# Tuning a nanobody against a DUF3006 protein

The target is a DUF3006 domain-containing protein from Bacillaceae.

Target sequence: MNKYTVDRFEGNLVILLKKGDESIQKELSKEYFPDELQEGDIVRKYTKNGNFRYEVLAEETKNRKTTADNLLEKIKRKNNTEEGD

Starting nanobody, numbered sequentially along the chain, as is the target: QVQLVESGGGVVQPGRSLRLSCAASGSIFNIFVMGWYRQAPGKQRELVASIGIAYGRTNYADSVKGRFTISRDNSKNTMYLQMNSLKPEDTAVYYCYAKRQDDDSYYLSDAQEYWGQGTQVTVSS

Modelled complex:
């Protein structure tokens, strides 16, 4: 189903950008989200007991951070090699 | 549309307890908070307690902390306010309220507020 990235907080609102299409934005009350929500968290809407909420996708959030870290390490290694010339 | 129906008010002596109920019906899927306000004669309406629907976060006015407990029965779409150790200053009309927000919008939509008719609580010797 649809996944979103937490872009920022504005007062009591959470601003979400659709994963893969940042032109699509949602602005929802913090009451739909768990405590300790952070910018960059990946979230998905779930429906339970006739109500909905958003939950953090912990593995995908961690994988996004790991991918970004790995790319930075590749860039550092490439730069060090090229400086040796 | 959301409809809210309160019950459980009455006249009680100081130190006694009452339990208020608020049943919600209609377009309740997107409600994100429910709660209670009260208004005594000649005073402004004030928040008593609230509960978030998704994660159950509660808030209480300082004047009722430790005496009142808000809760919700998810299976019945009913919210409760247990009022213990009632004092004369708790005398007021108590209003159930709810807020909802459309989640299909691509931009901020205003939260919609709904109010019940009110139920009288009188704490008197």
């Amino acid at each position: 189903m649809n996944k979103y990235t937490v872009d920022r907080f504005e007062g009591n609102l959470v601003i979400l950008l659709k994963k893969g299409d940042e032109s699509i934005q949602k602005e929802l009350s913090k009451e739909y989200f768990p405590d300790e929500l952070q910018e960059g968290d990946i979230v998905r809407k779930y429906t339970k007991n006739g109500n909905f909420r958003y939950e953090v996708l912990a593995e995908e959030t961690k994988n996004r951070k790991t991918t970004a870290d790995n790319l930075l390490e590749k860039i550092k290694r490439k730069n060090n090699t090229e400086e040796g010339d | 549309q959301v409809q809210l129906v309160e019950s459980g008010g009455g006249v009680v002596q100081p130190g006694r307890s009452l339990r208020l109920s608020c049943a919600a019906s209609g377009s309740i899927f997107n409600i994100f908070v429910m709660g209670w306000y009260r208004q005594a004669p000649g005073k402004q309406r004030e928040l008593v307690a609230s509960i978030g629907i998704a994660y159950g976060r509660t808030n209480y006015a300082d004047s009722v902390k430790g005496r009142f407990t808000i809760s919700r029965d998810n299976s019945k779409n009913t919210m409760y306010l247990q009022m213990n150790s009632l004092k004369p200053e708790d005398t007021a009309v108590y209003y159930c309220y709810a807020k909802r927000q459309d989640d299909d919008s691509y931009y901020l939509s205003d939260a919609q507020e709904y109010w019940g008719q009110g139920t009288q609580v009188t704490v008197s010797s």

All structures and binding effects described here are computed, not measured.

## R57Y

The first candidate makes the change R57Y in the nanobody's CDR2, and predicted affinity decreases. The arginine forms salt bridges with target E31 and D35 and hydrogen bonds to the backbone of K30 and F33. With tyrosine, the complex cannot be placed reliably, plausibly because a neutral ring is a poor partner for this acidic patch.

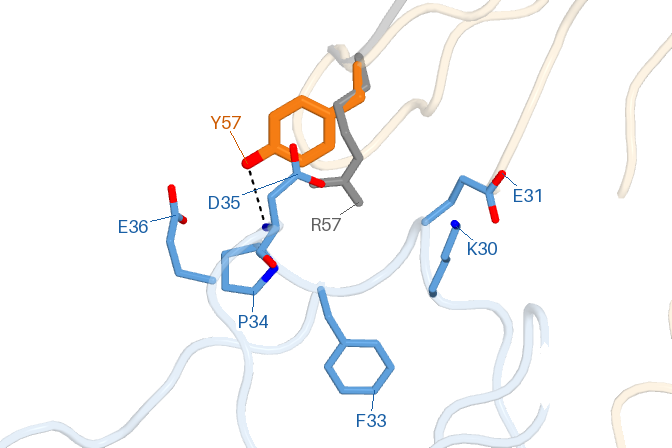
R57Y near target E31, F33 and D35, with the old side chain gray, the new one orange and target residues blue. Only one of the repeated predictions is pictured each time, with dashes for its possible hydrogen bonds; the description keeps to bonds found in a majority of the models.

## Y55E

With Y55E, also in CDR2, predicted affinity is far lower. The tyrosine nestles among target Y32, F33, P34 and R53 and hydrogen bonds to the backbone of Y54. Glutamate leaves the binding arrangement uncertain, probably because it trades a broad ring for a charge in largely nonpolar surroundings.

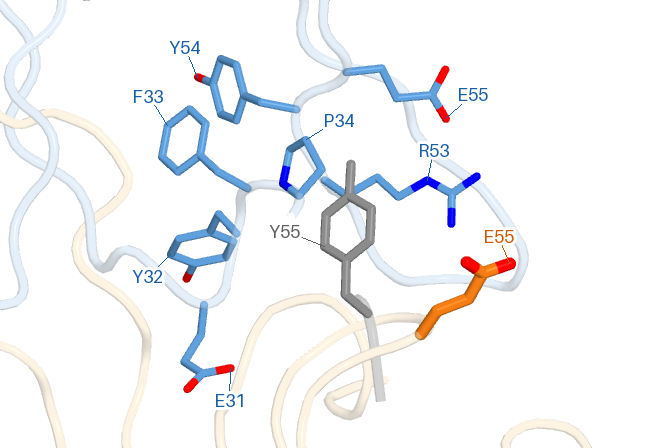
Y55E, laid onto the earlier pose, beside target Y32, F33, P34 and R53.

## Y106V and Y107N

Pairing Y106V with Y107N in CDR3 leaves predicted affinity about level. Both tyrosines only graze the target's strand around Q25. V106 gains a backbone hydrogen bond with target E27, and N107 stays peripheral, while nanobody F29 loses contact with target T47, N51 and F52. Gain and loss may cancel, and the starting sequence remains the working design.

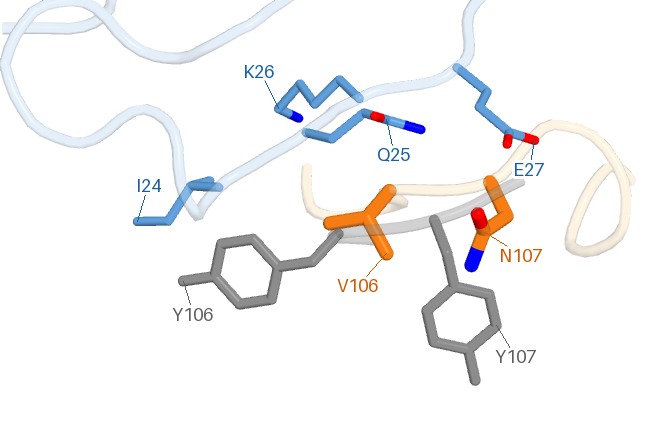
Y106V and Y107N along target I24 through E27.

## F29M and D104S

F29M in CDR1 comes with D104S in CDR3, and the modelled interface improves. The phenylalanine rests against target T47, G50, N51 and F52. Methionine still touches G50 and F52, and now pairs its backbone with that of F52, while the backbone of nanobody I28 bonds to target N51.

D104 only brushes target K26, and serine finds no consistent partner. A flexible methionine may let CDR1 settle against the target's strand, but this candidate cannot separate the two changes. Both enter the working design.

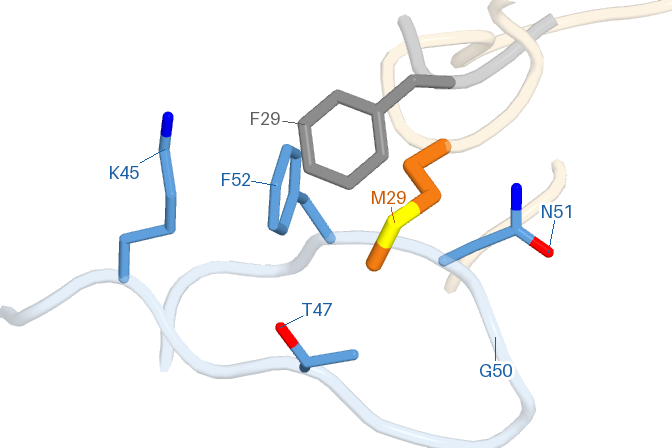
F29M beside target T47, G50, N51 and F52.

## Y55M

Predicted affinity drops sharply with Y55M in CDR2, and no dependable complex emerges. Methionine is hydrophobic, but it has neither the flat face that tyrosine offers to target Y32, F33 and P34 nor a hydroxyl for the Y54 backbone. Nonpolar character alone seems insufficient.

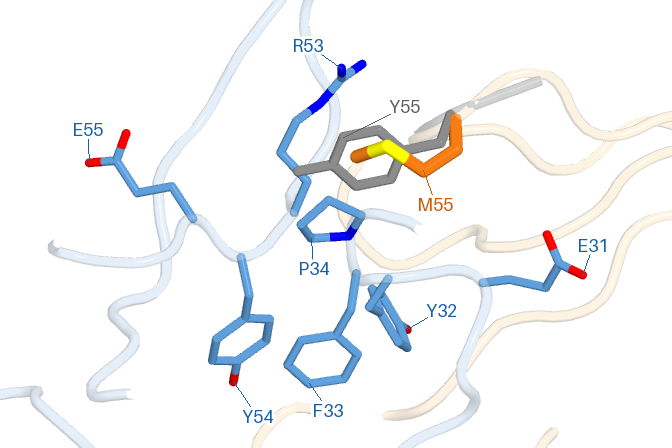
Y55M near target Y32, F33, P34 and Y54.

## N30F and Y55I

The next candidate combines N30F in CDR1 with Y55I in CDR2, and the modelled interface deteriorates severely. N30 lies against target F52, with its backbone bonded to target Y32, and isoleucine removes the ring and hydroxyl of nanobody Y55. The new complex is too uncertain to read. Losing that tyrosine could be enough, so the effect of F30 is unknown.

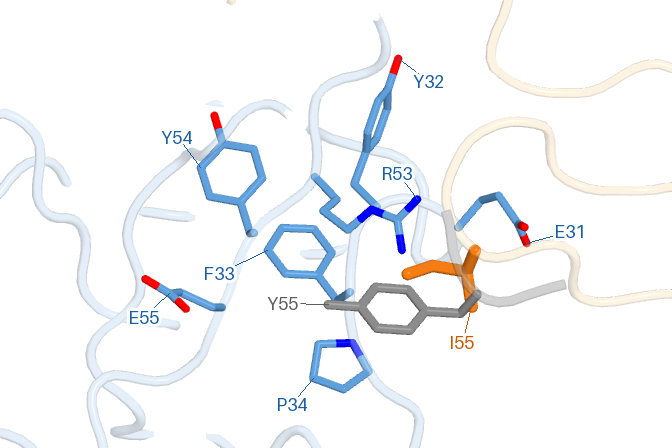
Y55I near target Y32, F33, P34 and R53.

## D103Q

D103Q in CDR3 makes little difference to predicted affinity. Glutamine gives up the salt bridge to target K45 but keeps the backbone bond to K26, adds hydrogen bonds to Y32 and Y54, and touches F52. A neutral polar network can apparently stand in for the charge pair. The working design keeps aspartate.

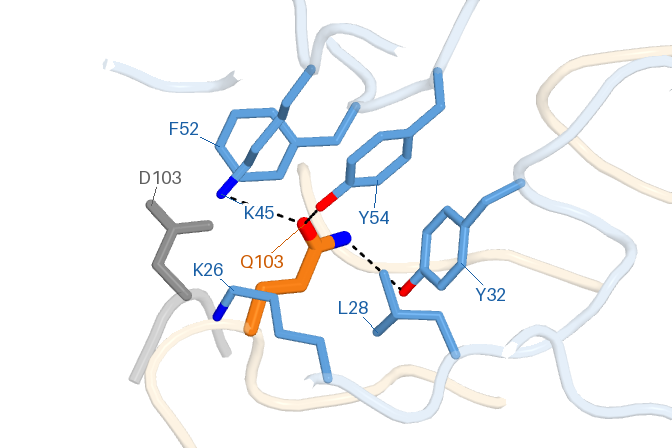
D103Q among target K26, Y32, K45, F52 and Y54.

## A54L

Predicted affinity is lower with A54L in CDR2. Alanine sits against target R53 and bonds to it through the backbone. Leucine also reaches target Y32, but loses that bond.

CDR1 shifts too: nanobody N30 gains bonds to target N51 and F52, while I28 and M29 lose their hold on those residues. The extra bulk probably disturbs the fit of both loops.

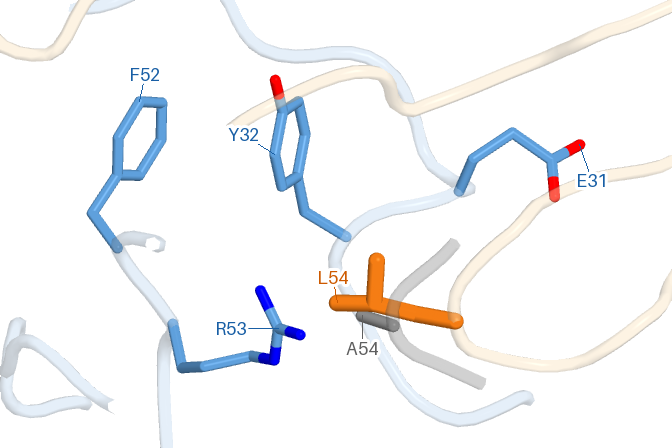
A54L beside target Y32 and R53.

## N30A

Trimming CDR1 with N30A lowers predicted affinity greatly and leaves the nanobody's placement in doubt. Alanine could in principle keep the backbone bond to target Y32, so the asparagine side chain likely matters, either by leaning on target F52 or by shaping the loop.

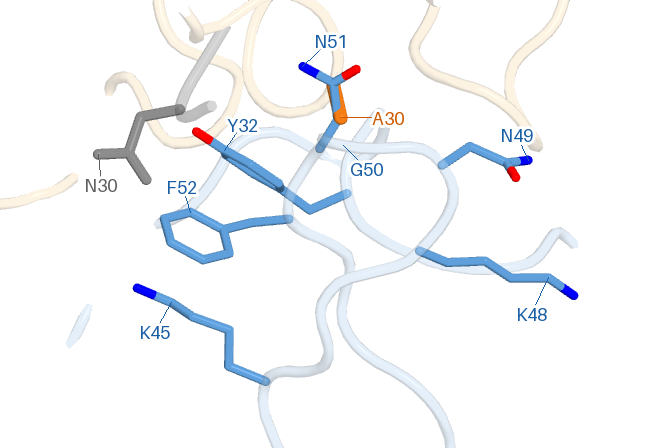
N30A, laid onto the earlier pose, near target Y32 and F52.

## L108N

With L108N in CDR3, predicted affinity increases. Leucine touches target L13 and S29 and pairs its backbone with that of E27. Asparagine keeps the L13 contact, drops S29, and still bonds to E27 through its own backbone.

These small differences do not clearly explain the gain, though a compact polar residue may suit a site next to a glutamate. N108 joins the working design.

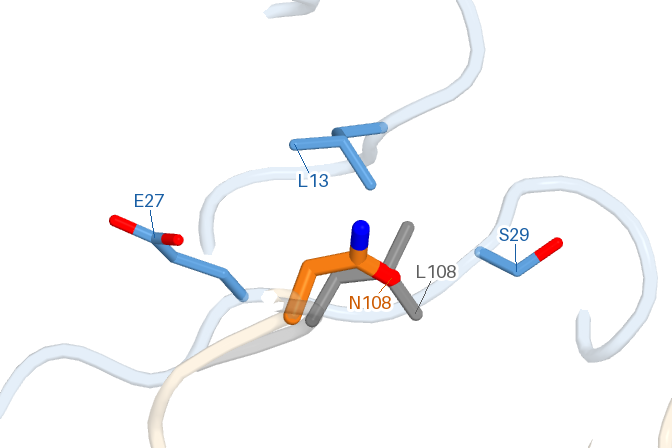
L108N near target L13, E27 and S29.

## Y106P and N108A

Predicted affinity holds roughly steady when Y106P and N108A are made together in CDR3. In the working design, Y106 now touches target I24 and K26 and pairs its backbone with E27. Proline keeps all but the I24 contact, and alanine preserves the links of N108 to target L13 and E27. Nanobody F32 loses touch with target E31.

This stretch seems to rely substantially on its backbone. Neither change is kept.

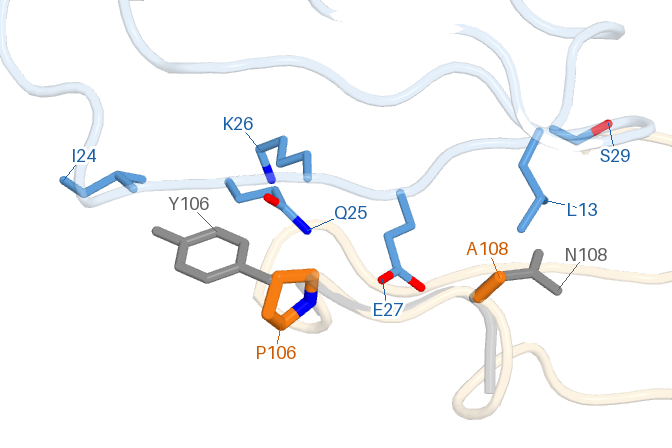
Y106P and N108A near target L13, I24, K26 and E27.

## S105Q

S105Q in CDR3 gives a much higher predicted affinity. Serine scarcely reaches target K26, whereas glutamine lies against target N2 and bonds through its backbone to Y4.

Other contacts rearrange. Nanobody M29 gains a backbone bond to target N51, and Q101 engages target L28 and S29. Meanwhile M29 leaves target T47, and D103 and Y106 each lose a link to K26. The longer side chain may give CDR3 a foothold near the target's N-terminus that reseats the interface. Q105 is carried forward.

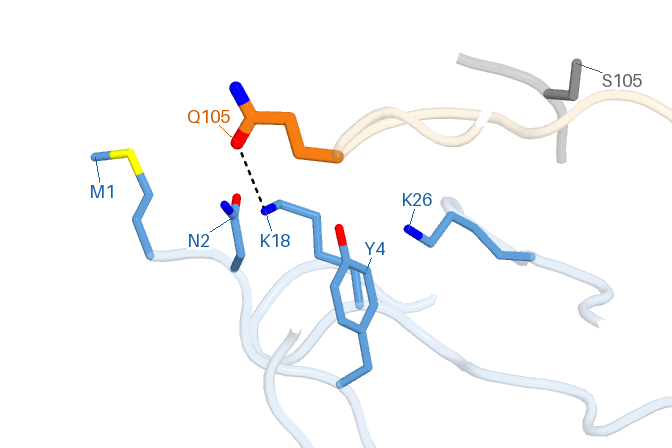
S105Q near target N2, Y4 and K26, with the old nanobody laid onto the new pose.

## I53K and S104G

The modelled interface deteriorates sharply under I53K in CDR2 plus S104G in CDR3. Lysine keeps the isoleucine's contact with target N51 and adds a hydrogen bond to it, and glycine retains the backbone bond that S104 now makes to target K26.

However, nanobody I28 and M29 lose their backbone bonds to target N51 and F52. Lysine may compete with CDR1 for N51, or glycine may loosen CDR3, and the pair cannot tell us which.

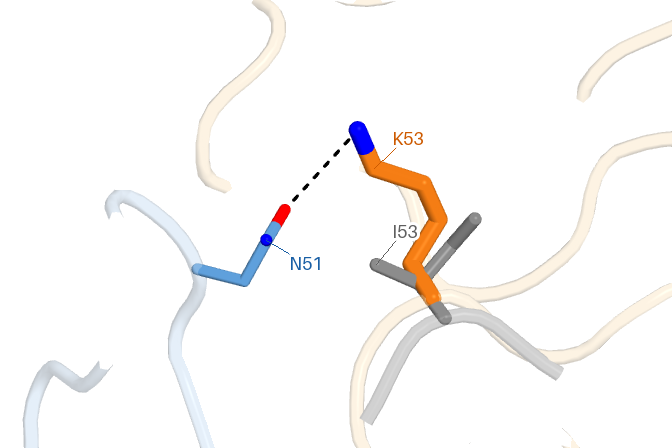
I53K beside target N51.

## N30L and N108S

Combining N30L in CDR1 with N108S in CDR3 decreases predicted affinity. Leucine preserves the contacts of N30 with target Y32 and F52. N108 by now lies along target K26, E27 and L28 and bonds to the E27 backbone; serine keeps that bond but, of the surface contacts, only L28.

Backbone bonds from nanobody M29 to target N51 and from D103 to target K45 also disappear. Either change could be responsible.

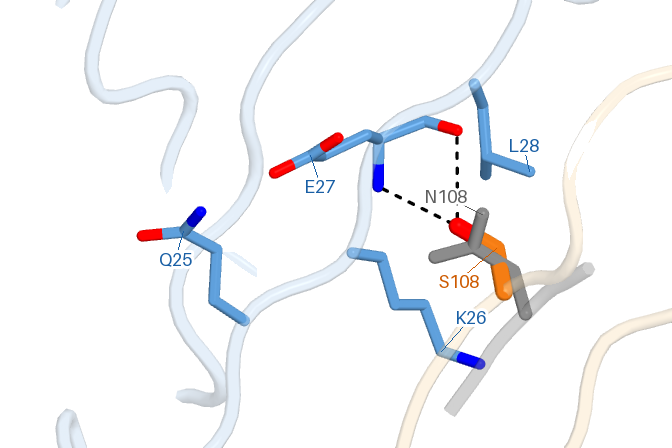
N108S along target K26, E27 and L28.

## N108F

On its own, N108F in CDR3 lowers predicted affinity. Phenylalanine touches target L13 but abandons K26 through L28, including the bond to the E27 backbone. Nanobody M29 picks up target G50 while losing its bond to N51, and Q105 loses its bond to target Y4. As with leucine, a bulky hydrophobic group seems less suited here than asparagine.

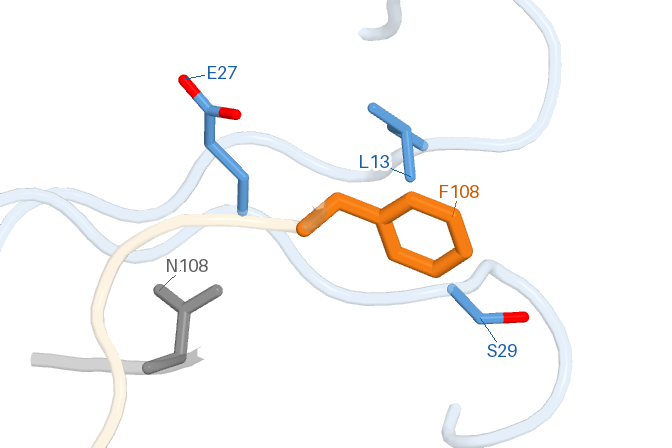
N108F near target L13, E27 and S29, with the old nanobody laid onto the new pose.

## D103G

Removing a CDR3 side chain with D103G makes the modelled interface deteriorate. In the working design, the aspartate forms salt bridges with target K26 and K45, hydrogen bonds to Y54 and touches L28. Glycine manages only a backbone bond to K26, and nanobody M29, S104 and Q105 lose backbone bonds as well.

Since glutamine was tolerated earlier, the position probably needs a polar side chain with some reach more than it needs a charge.

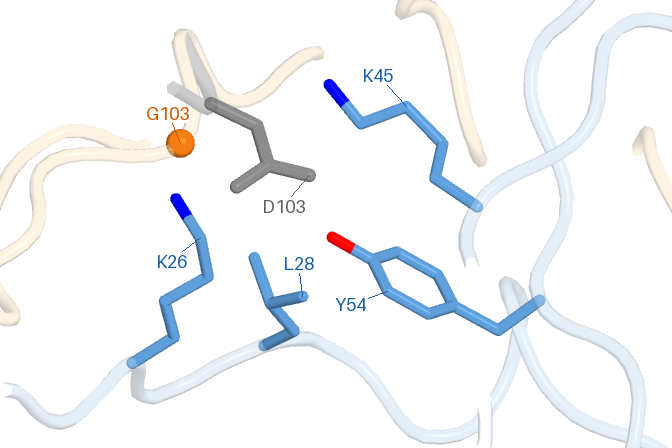
D103G among target K26, L28, K45 and Y54.

## M29F

M29F restores the original CDR1 residue, and predicted affinity is far lower. Methionine touches target F52 and makes backbone bonds to N51 and F52, whereas phenylalanine contacts only G50.

Nanobody N30 and D103 gain contacts, but I28 and I53 lose target N51, and A54 loses its bond to target R53. This isolates the value of methionine in the current design: the rigid ring likely keeps CDR1 from lying along the target's strand.

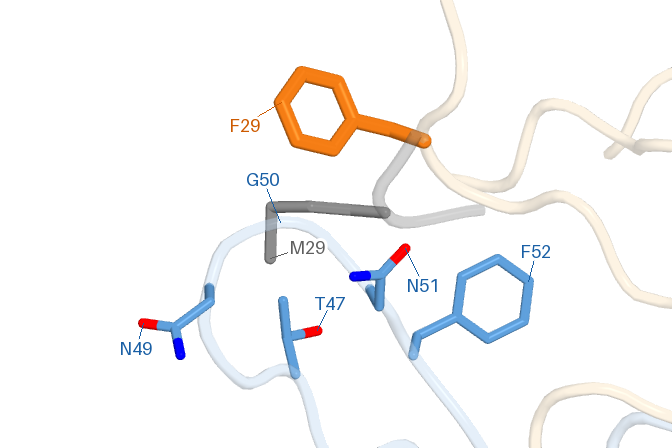
M29F near target G50, N51 and F52.

## N30G

With N30G in CDR1, predicted affinity decreases steeply and the complex cannot be modelled with any certainty. Glycine has no side chain to set against target F52 and may loosen the backbone that bonds to Y32. Alanine fared similarly while leucine kept both contacts, suggesting that enough side-chain volume matters here.

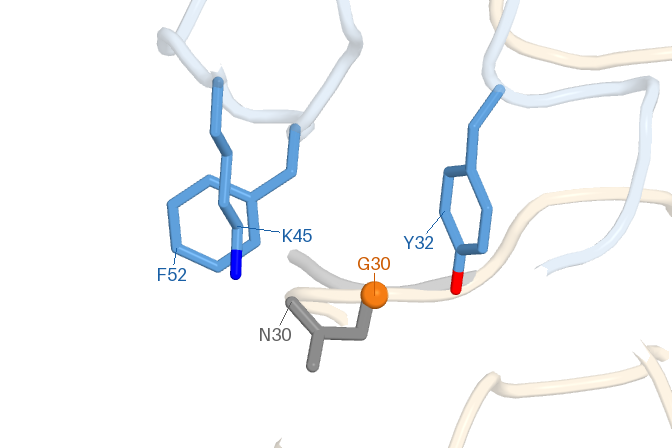
N30G, laid onto the earlier pose, near target Y32 and F52.

## The final design

The best design carries F29M, D104S, S105Q and L108N. Its predicted affinity is far higher than that of the starting nanobody, and its interface is modelled with confidence.

Final sequence: QVQLVESGGGVVQPGRSLRLSCAASGSIMNIFVMGWYRQAPGKQRELVASIGIAYGRTNYADSVKGRFTISRDNSKNTMYLQMNSLKPEDTAVYYCYAKRQDDSQYYNSDAQEYWGQGTQVTVSS

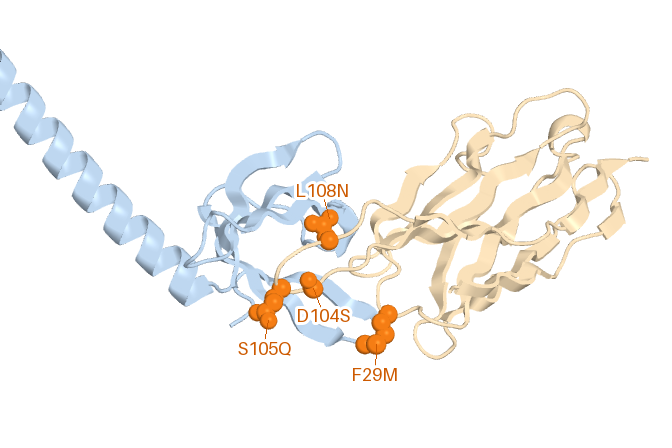
The final complex, with the target pale blue, the nanobody pale orange and the changed side chains as orange spheres.

## What this target wants

In CDR1, the predictions favor a flexible methionine at 29, with the loop's backbone bonded to target N51 and F52, and asparagine at 30 against F52. In CDR2, they favor a small residue at 54, tyrosine at 55 against target Y32, F33 and P34, and a positively charged arginine at 57 facing E31 and D35. Nanobody F32 and Q101 also contact the target around Y32, but neither is varied.

In CDR3, they favor a polar side chain at 103 near target K45 and Y54, glutamine at 105 reaching N2, and a compact residue at 108, preferably asparagine, beside E27. Positions 106 and 107 appear more forgiving.

The predictions argue against replacing nanobody Y55 or R57, shrinking N30, stripping the side chain from 103, or putting phenylalanine at 29 or 108 or leucine at 54. A new local contact is expected to be a poor bargain if it costs CDR1 its backbone bonds to the target.